# Side-chain substitutions in a minibinder against a surface layer protein

A tyrosine on a β-strand marked the site studied here, on a surface layer protein A domain-containing protein from *Secundilactobacillus*. All structures and binding effects were computed rather than measured, and may be mistaken.

Target sequence: MTYLKRLKYVVLGAMSLSGLLFFSNNTQVEARQVNSKNVMTTKSIRSGKVVIPAKTRFQVQTYGTENGKRTMTVSMDQFNYQIRRQTTKSSVKFAVNNTIKKANATYQYLYLVKGKTTLSDAAYKTAPRLIITTNGYAEYYKSSNLKQKPVSATKLNAIRKNGNITYYYAKTNMLKLPDKHIQSKTKKYNCRLAIRSNKNYGSYSVGTVKNYFYVPTGNA

Starting 90-residue minibinder: MDLEEKLKKAKMSIEFVLESSTLLKFTLSGNSKKVEELAWKVLGFAFDNGMTLMMYEDRKGNIVFYLKAKSEEELERRVDEIVKFMESQL

Predicted complex (target, then binder):
Amino acid sequence: MTYLKRLKYVVLGAMSLSGLLFFSNNTQVEARQVNSKNVMTTKSIRSGKVVIPAKTRFQVQTYGTENGKRTMTVSMDQFNYQIRRQTTKSSVKFAVNNTIKKANATYQYLYLVKGKTTLSDAAYKTAPRLIITTNGYAEYYKSSNLKQKPVSATKLNAIRKNGNITYYYAKTNMLKLPDKHIQSKTKKYNCRLAIRSNKNYGSYSVGTVKNYFYVPTGNA
Amino acid sequence: MDLEEKLKKAKMSIEFVLESSTLLKFTLSGNSKKVEELAWKVLGFAFDNGMTLMMYEDRKGNIVFYLKAKSEEELERRVDEIVKFMESQL
Repeated sequence: MTYLKRLKYVVLGAMSLSGLLFFSNNTQVEARQVNSKNVMTTKSIRSGKVVIPAKTRFQVQTYGTENGKRTMTVSMDQFNYQIRRQTTKSSVKFAVNNTIKKANATYQYLYLVKGKTTLSDAAYKTAPRLIITTNGYAEYYKSSNLKQKPVSATKLNAIRKNGNITYYYAKTNMLKLPDKHIQSKTKKYNCRLAIRSNKNYGSYSVGTVKNYFYVPTGNA
Repeated sequence: MDLEEKLKKAKMSIEFVLESSTLLKFTLSGNSKKVEELAWKVLGFAFDNGMTLMMYEDRKGNIVFYLKAKSEEELERRVDEIVKFMESQL
């Protein structure tokens, strides 16, 4: 009786199988494996019409092997609009060769509200969104429709954390809201978004505009 | 010693769910470092042996695998190969 047949009859763990030893061909260096969820491309990769440029940071959703090839499935929602718009698919499978390496990749999806710490169902559908993409953009949307071009898509020049506050710096206005430039001792980039967080919600400021709130995506 | 006992000694556990005659889900749980190390070895073994295997990390930090085969007979054989491989690594 095979292992699977035993699983069908009894919900128990595995049994030791007697039999031949399998040869492992893992003595070769050519089939290198990247052992990280967070990665960066070392050169451009392509799957059909979808291209991820070199030096692009992202999170791998799923690793796999199929037809003698290593694969990775990548959620397209983590990228900026220009990359994401190449396909209507929510995720794309790429071959994994020596084209990625371990790297940090940060993603945030925030519902931006003013004067509120919670959303009704109707307000949820219409709340503006801020996305911090893994490839280093702050994208501002007026609604939940991320298939439309964002109101702004701003390349981030620096990110700093201080306690529960994350500071995002850029050369241009990230949210298309009134913004007074800040002075920075260590950075030339004086457009700043400050995001303060706690477990259930947070607040943010852009220049002199305060008392905006957001809901983390884990609350949906 | 069987797989479950060897995993338990390594502070891990495994759960199998047969999704169809050609698709098996199995979940590796326990000590995060040991789970991760074994999971990458399993993926490498599947690659070396021409299997169709996918893995991802769930929200609890467990590693979930999906093993797909072209027939029930192939799935049975591939499961036996993976179980034996894991036993050899423990």

The binder's third strand paired with the target's Tyr63 and Thr65, its second helix lay alongside, and its first strand and third helix met the target's N-terminal helix. Each candidate modified the parent sequence, the best design up to that point. Substituted residues always belong to the binder.

## 1. Positions 18, 43, 47 and 54

The first candidate had alanine in place of Leu18, valine in place of both Leu43 and Phe47, and glutamate in place of Met54. Leu18 had touched target Leu4 and Lys8, and the others the stretch from target Thr62 to Arg70. Predicted affinity was far lower, with no reliable pose. The combined loss of hydrophobic surface was a plausible cause.

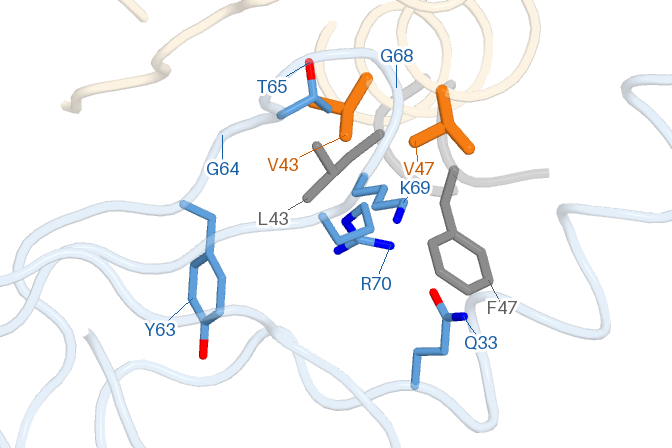
Valine at 43 and 47 near target Gly64, Thr65 and Arg70, with old side chains gray, new ones orange and target residues blue. Only one of the repeated predictions is pictured each time, with dashes for its possible hydrogen bonds; some don't hold up in repeat predictions, and the text doesn't count them.

## 2. Position 43

Serine was put in place of Leu43, which rested on target Gly64 from the second helix. The computed verdict was greatly reduced binding, and placement became uncertain. Glycine leaves the backbone exposed, and serine was probably too small and polar to cover it.

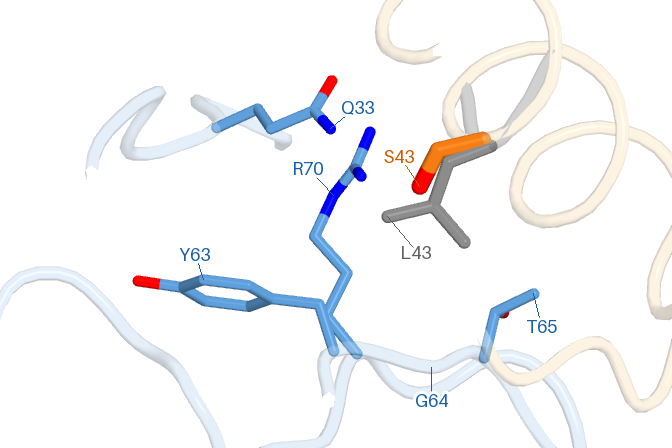
Serine in place of Leu43, near target Tyr63, Gly64 and Thr65.

## 3. Positions 43, 50 and 79

This candidate carried phenylalanine in place of Leu43, lysine in place of Gly50 and threonine in place of Val79. Leu43 had touched target Gly64, Val79 target Tyr3 and Leu4, and Gly50 nothing consistently. It was a stronger predicted binder and became the parent sequence.

In a shifted pose, Phe43 spanned target Tyr63, Gly64, Thr65 and Arg70, Lys50 grazed Asn67 and Gly68, and Thr79 kept only Leu4. A flat ring should suit exposed backbone, although its contribution was not isolated.

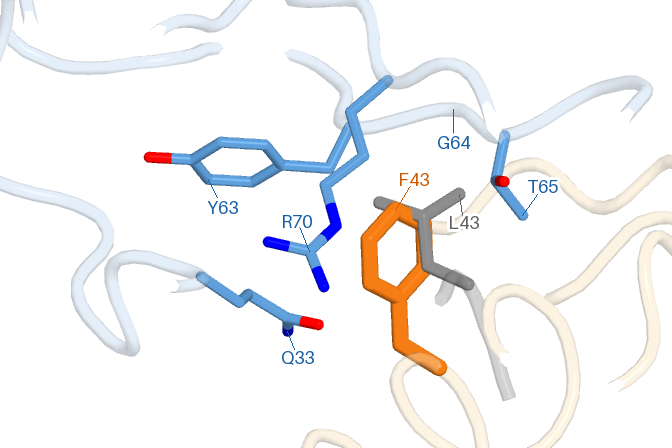
Phenylalanine in place of Leu43, near target Tyr63, Gly64, Thr65 and Arg70.

## 4. Positions 51, 53 and 68

Glycine stood in place of Met51, isoleucine in place of Leu53 and arginine in place of Lys68. Met51 had brushed target Thr65 to Asn67, Leu53 had shared a backbone hydrogen bond with Thr65, and Lys68 had no stable partner. Modelled affinity fell sharply, leaving no dependable pose. A more flexible loop may have unsettled the adjoining strand.

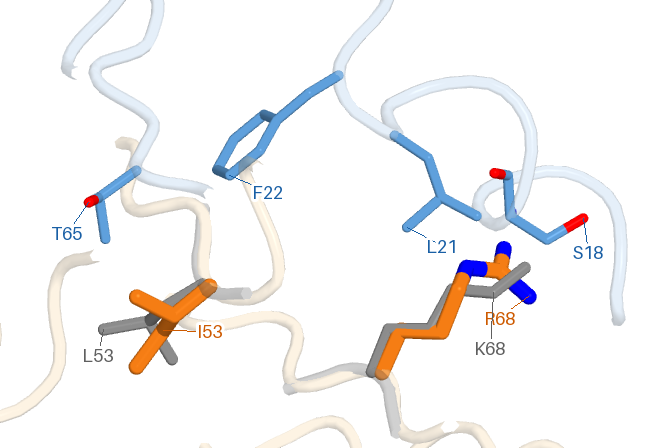
Isoleucine at 53 and arginine at 68, with target Leu21, Phe22 and Thr65.

## 5. Position 56

Phenylalanine was tried in place of Tyr56, a third-strand residue against target Thr62. The prediction was essentially unchanged binding, and the parent sequence was retained. The ring still met Thr62, suggesting that the hydroxyl was dispensable.

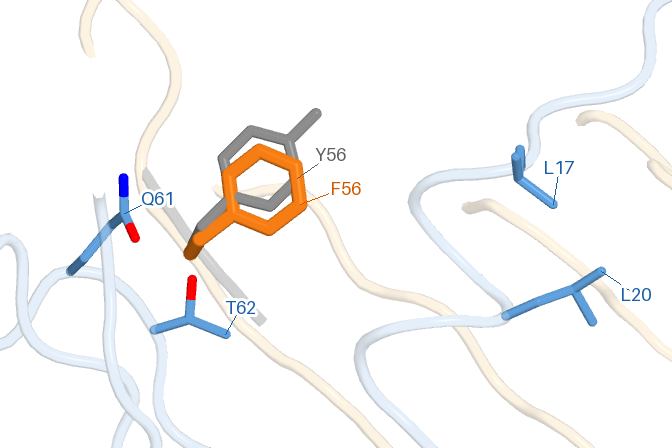
Phenylalanine in place of Tyr56, near target Gln61 and Thr62.

## 6. Positions 43, 55 and 83

Serine went in place of Phe43, and tyrosine in place of both Met55 and Val83. Phe43 had covered the patch around target Gly64, Met55 had paired with Tyr63, and Val83 had touched Tyr3. The candidate was expected to be a much weaker binder and could not be placed confidently. Serine at 43 had already been damaging alone, so it may have sufficed here.

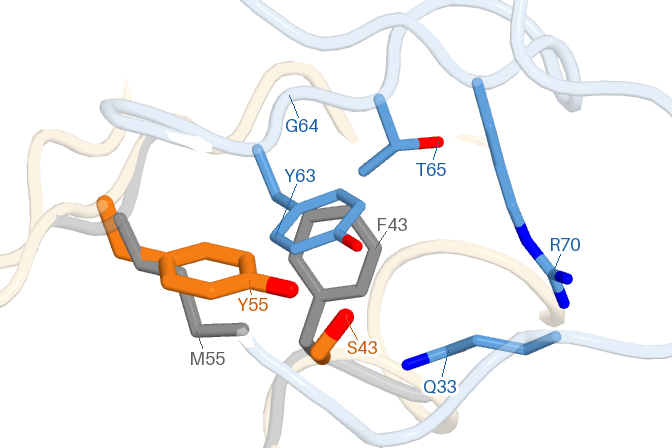
Serine at 43 and tyrosine at 55, near target Tyr63 and Gly64.

## 7. Position 44

Asparagine was introduced in place of Gly44, a second-helix residue without a lasting target contact. Predicted affinity was higher, and the substitution was carried forward. Asn44 hydrogen-bonded to target Asn35, so the gain probably came from an amide reaching a polar partner that glycine could not.

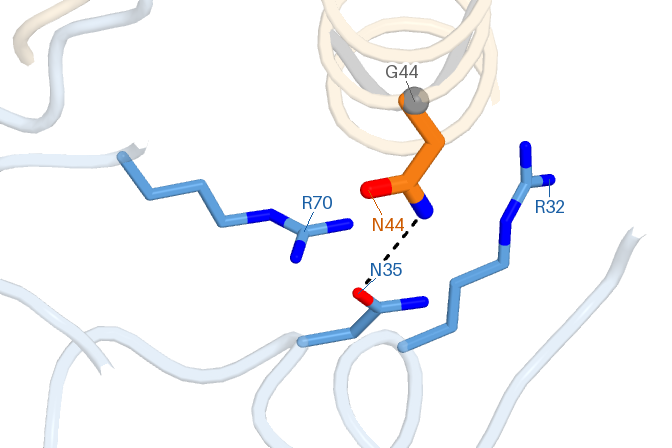
Asparagine in place of Gly44, near target Arg32, Asn35 and Arg70.

## 8. Positions 43, 81, 83 and 88

The substitutions were isoleucine in place of Phe43, arginine in place of Glu81, leucine in place of Val83 and aspartate in place of Ser88. Only Phe43, over target Gly64, and Val83, at Tyr3, had been interface residues. The modelled verdict was severely reduced binding.

The pose moved, Ile43 only skimmed target Tyr63 and Thr65, and the other new residues held no contact. Hydrophobicity alone seemed insufficient at 43, though the effects could not be separated.

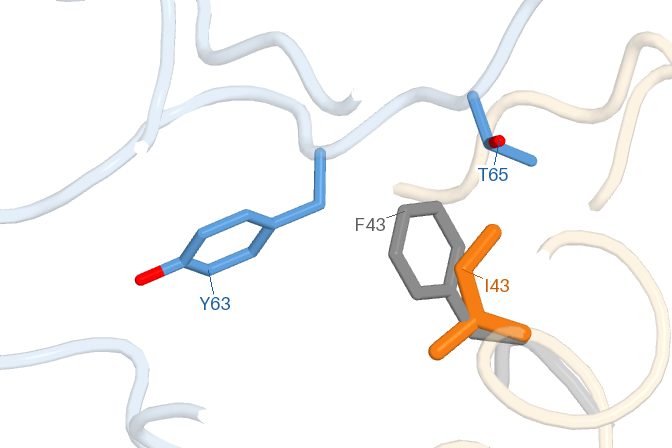
Isoleucine in place of Phe43, near target Tyr63 and Thr65.

## 9. Positions 52, 53 and 83

Asparagine appeared in place of both Thr52 and Val83, and tryptophan in place of Leu53. These had contacted target Glu66, Tyr3 and the Thr65 backbone, respectively. The candidate was a far weaker predicted binder, lacking a credible pose. Asparagine's low strand propensity or tryptophan's bulk may have disturbed the pairing.

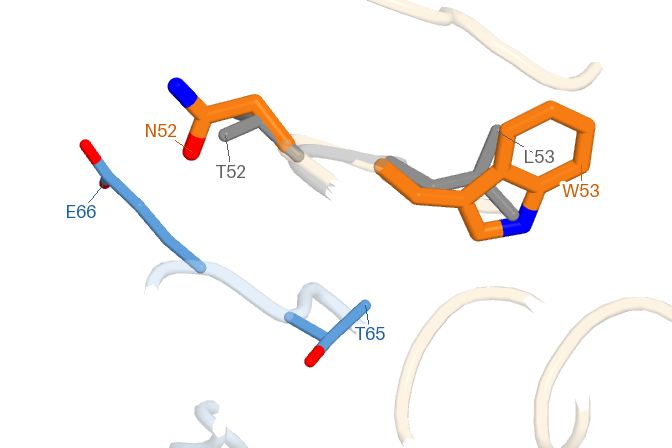
Asparagine at 52 and tryptophan at 53, near target Thr65 and Glu66.

## 10. Positions 43, 46, 49 and 80

This candidate had arginine in place of Phe43, isoleucine in place of Ala46, valine in place of Asn49 and alanine in place of Asp80. Phe43 had covered target Gly64 and its neighbours, Ala46 had grazed Thr65, and the others had no regular partner. Computed affinity was much lower, and no pose was trustworthy. Arg43 may have repelled target Arg70, besides removing the ring.

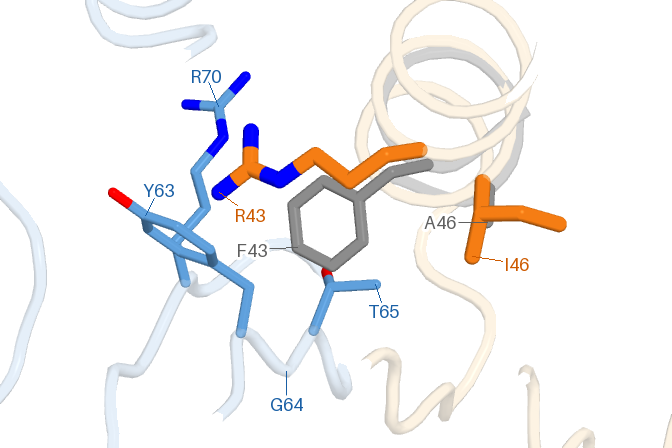
Arginine at 43 and isoleucine at 46, near target Gly64, Thr65 and Arg70.

## 11. Position 51

Phenylalanine was placed in the loop in place of Met51, which lightly touched target Thr65, Glu66 and Asn67. The verdict was no real change in predicted binding, so methionine stayed. The ring made the same glancing contacts, apparently too peripheral to matter.

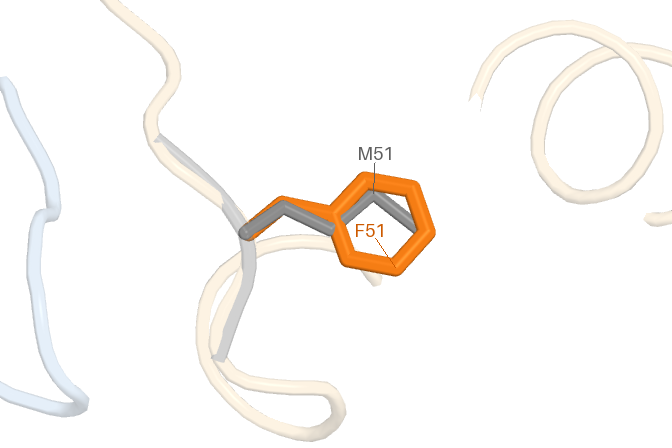
Phenylalanine in place of Met51, with no target residue close enough to draw.

## 12. Positions 3, 18, 47 and 88

Phenylalanine went in place of Leu3, isoleucine in place of Leu18, tyrosine in place of Phe47 and glutamine in place of Ser88. Leu18 had brushed target Leu4, Phe47 had lain on Thr65 and Gly68 to Arg70, and the others were unengaged. The candidate was modelled as about equally effective and was not adopted.

Tyr47 preserved the ring's contacts and Gln88 remained free. Phe3 reached target Tyr3 and Ile18 settled against Leu4, without net benefit.

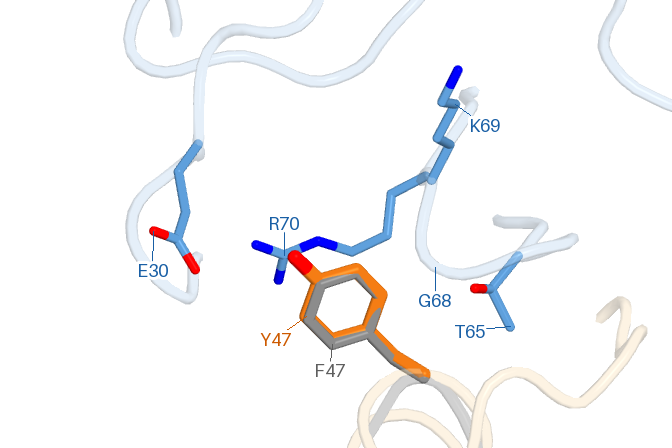
Tyrosine in place of Phe47, near target Thr65, Gly68, Lys69 and Arg70.

## 13. Positions 48, 51, 55 and 81

Threonine stood in place of Asp48, glutamine in place of Met51, alanine in place of Met55 and proline in place of Glu81. Asp48 had formed a salt bridge with target Arg32, Met51 had skimmed Thr65 to Asn67, Met55 had paired with Tyr63, and Glu81 was free. Expected affinity dropped steeply, without a convincing pose. Lost charge pairing, lost packing or a proline-disrupted third helix could each have contributed.

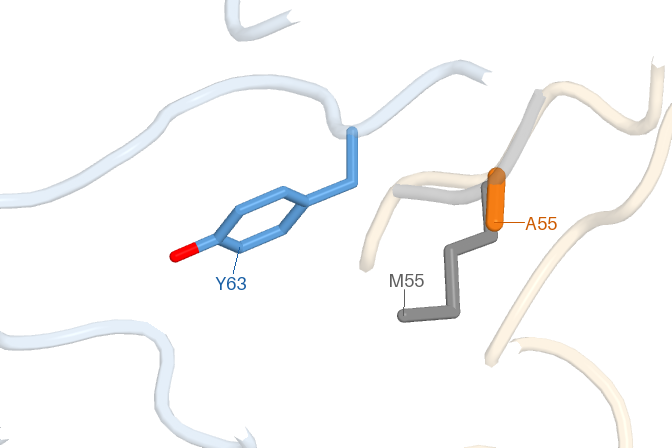
Alanine in place of Met55, near target Tyr63.

## 14. Positions 47, 48, 72 and 81

Lysine was used in place of both Phe47 and Glu72, glutamate in place of Asp48 and tyrosine in place of Glu81. Phe47 had lain against target Arg70 and its neighbours, Asp48 had paired with Arg32, and neither original glutamate had a steady partner. The computed verdict was greatly reduced binding, with placement unresolved. Positive charge at 47 probably suited this basic patch poorly.

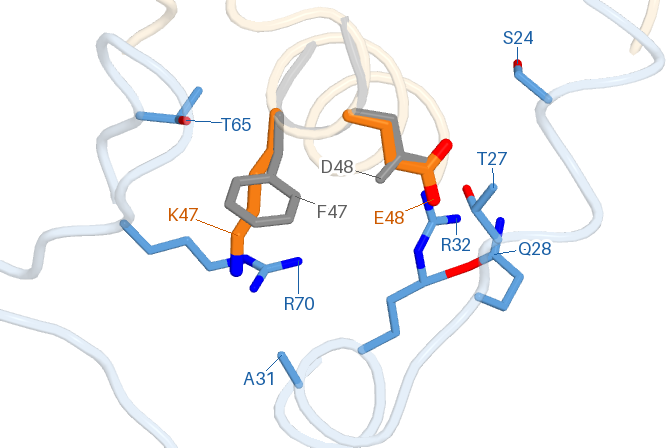
Lysine at 47 and glutamate at 48, near target Arg32, Thr65 and Arg70.

## 15. Positions 40, 72 and 81

The candidate carried threonine in place of Trp40, tyrosine in place of Glu72 and tryptophan in place of Glu81. Only Trp40 had engaged the target, at Asn35, Ser36 and Tyr63. A much weaker binder was predicted.

The pose shifted, Thr40 scarcely reached target Asn35, and binder Glu57 lost its salt bridge to Lys37. Tyr72 found target Leu4, while Trp81 found nothing. Losing the broad indole at 40 was the likeliest cause.

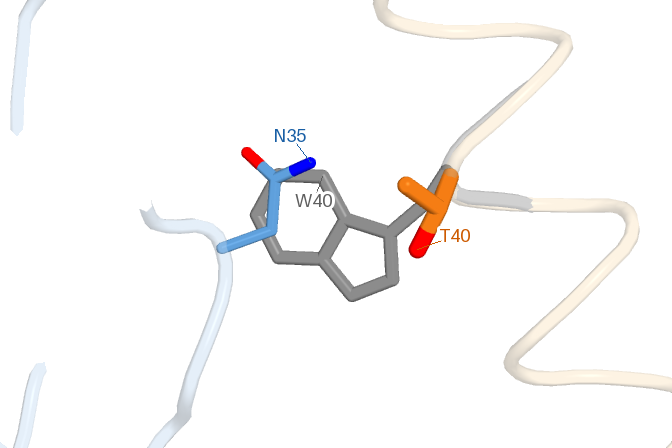
Threonine in place of Trp40, near target Asn35.

## 16. Position 1

Proline was put in place of Met1, which had no persistent target contact. Predicted affinity was similar, and the parent sequence stood. Although the pose moved, Pro1 was equally unengaged.

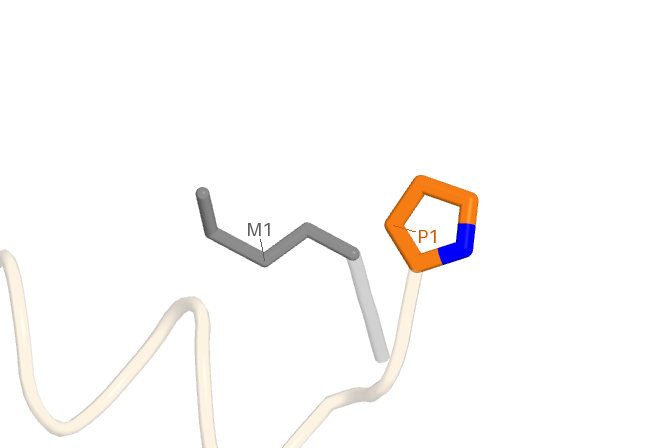
Proline in place of Met1, with no target residue close enough to draw.

## 17. Positions 1, 47, 53 and 57

This candidate combined proline in place of Met1, glutamate in place of Phe47, methionine in place of Leu53 and glutamine in place of Glu57. Met1 had been free, Phe47 had covered target Thr65 and Gly68 to Arg70, Leu53 had paired with Thr65, and Glu57 with Lys37. The modelled verdict was improved binding, and all four were carried forward.

In the shifted pose, Glu47 still lay against target Thr65 and Gly68 and formed a salt bridge with Arg70. Met53 kept the backbone bond, Gln57 hydrogen-bonded to target Lys37, and binder Lys50 settled onto Asn67. Pro1, neutral alone, remained free. Charge complementarity at 47 was an attractive but untested explanation.

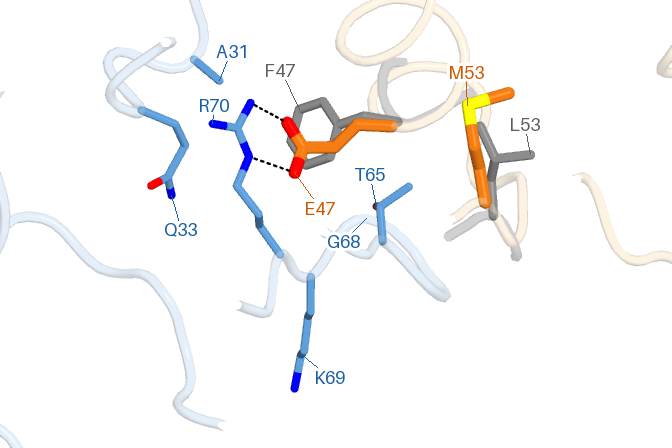
Glutamate at 47 and methionine at 53, near target Thr65, Gly68 and Arg70.

## 18. Positions 16, 55 and 59

Tyrosine went in place of both Phe16 and Met55, and tryptophan in place of Arg59. These had respectively touched target Tyr3 and Leu7, paired with Tyr63, and grazed Ala220. The candidate was expected to be a far weaker binder.

Both tyrosines preserved the old contacts, and Tyr16 added a hydrogen bond to target Tyr3. However, Trp59 was unengaged, the pose moved, and binder Trp40 lost target Tyr63, perhaps crowded out by Tyr55.

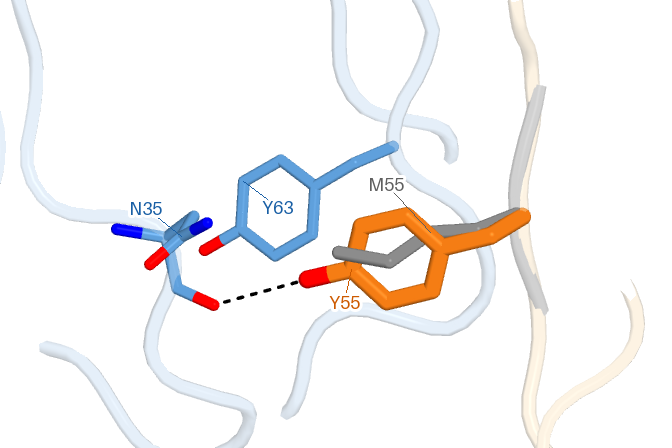
Tyrosine in place of Met55, near target Asn35 and Tyr63.

## What the predictions favor

Candidate 17 was the best overall, with a confidently modelled interface and far better predicted binding than the starting design.

Final sequence: PDLEEKLKKAKMSIEFVLESSTLLKFTLSGNSKKVEELAWKVFNFAEDNKMTMMMYQDRKGNIVFYLKAKSEEELERRTDEIVKFMESQL

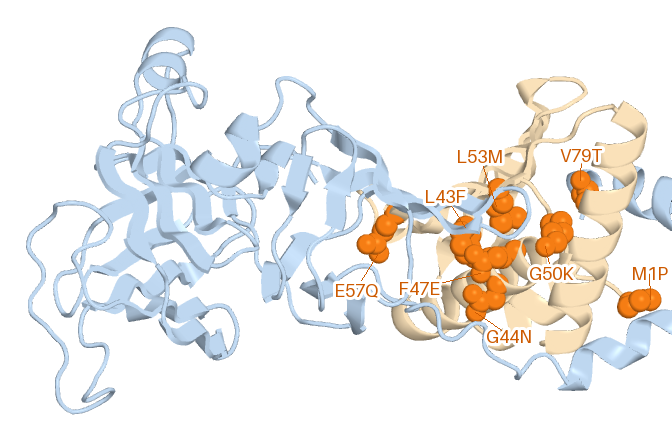
The final complex, with the target pale blue, the binder pale orange and side chains differing from the start as orange spheres.

The predictions favored a binder strand pairing with target Thr65 and Tyr63 through Met53 and Met55, with Thr52 against target Glu66 and Met54 and an aromatic ring at 56 against Thr62. On the adjacent helix, they favored tryptophan at 40 against target Tyr63 and phenylalanine at 43 over Gly64.

Polar residues suited the rim. Binder Asn44, the only isolated gain, finally hydrogen-bonded to target Arg70 rather than Asn35. Glu47 also engaged Arg70, although aromatic rings were tolerated at 47, and Gln57 met target Lys37. Binder Glu4 and Phe16 held target Tyr3.

The clearest thing to avoid was a small polar residue at 43. On evidence from combined substitutions only, the predictions also disfavored β-branched residues at 43, positive charge at 43 or 47, shrinking Trp40, and tyrosine or alanine at 55.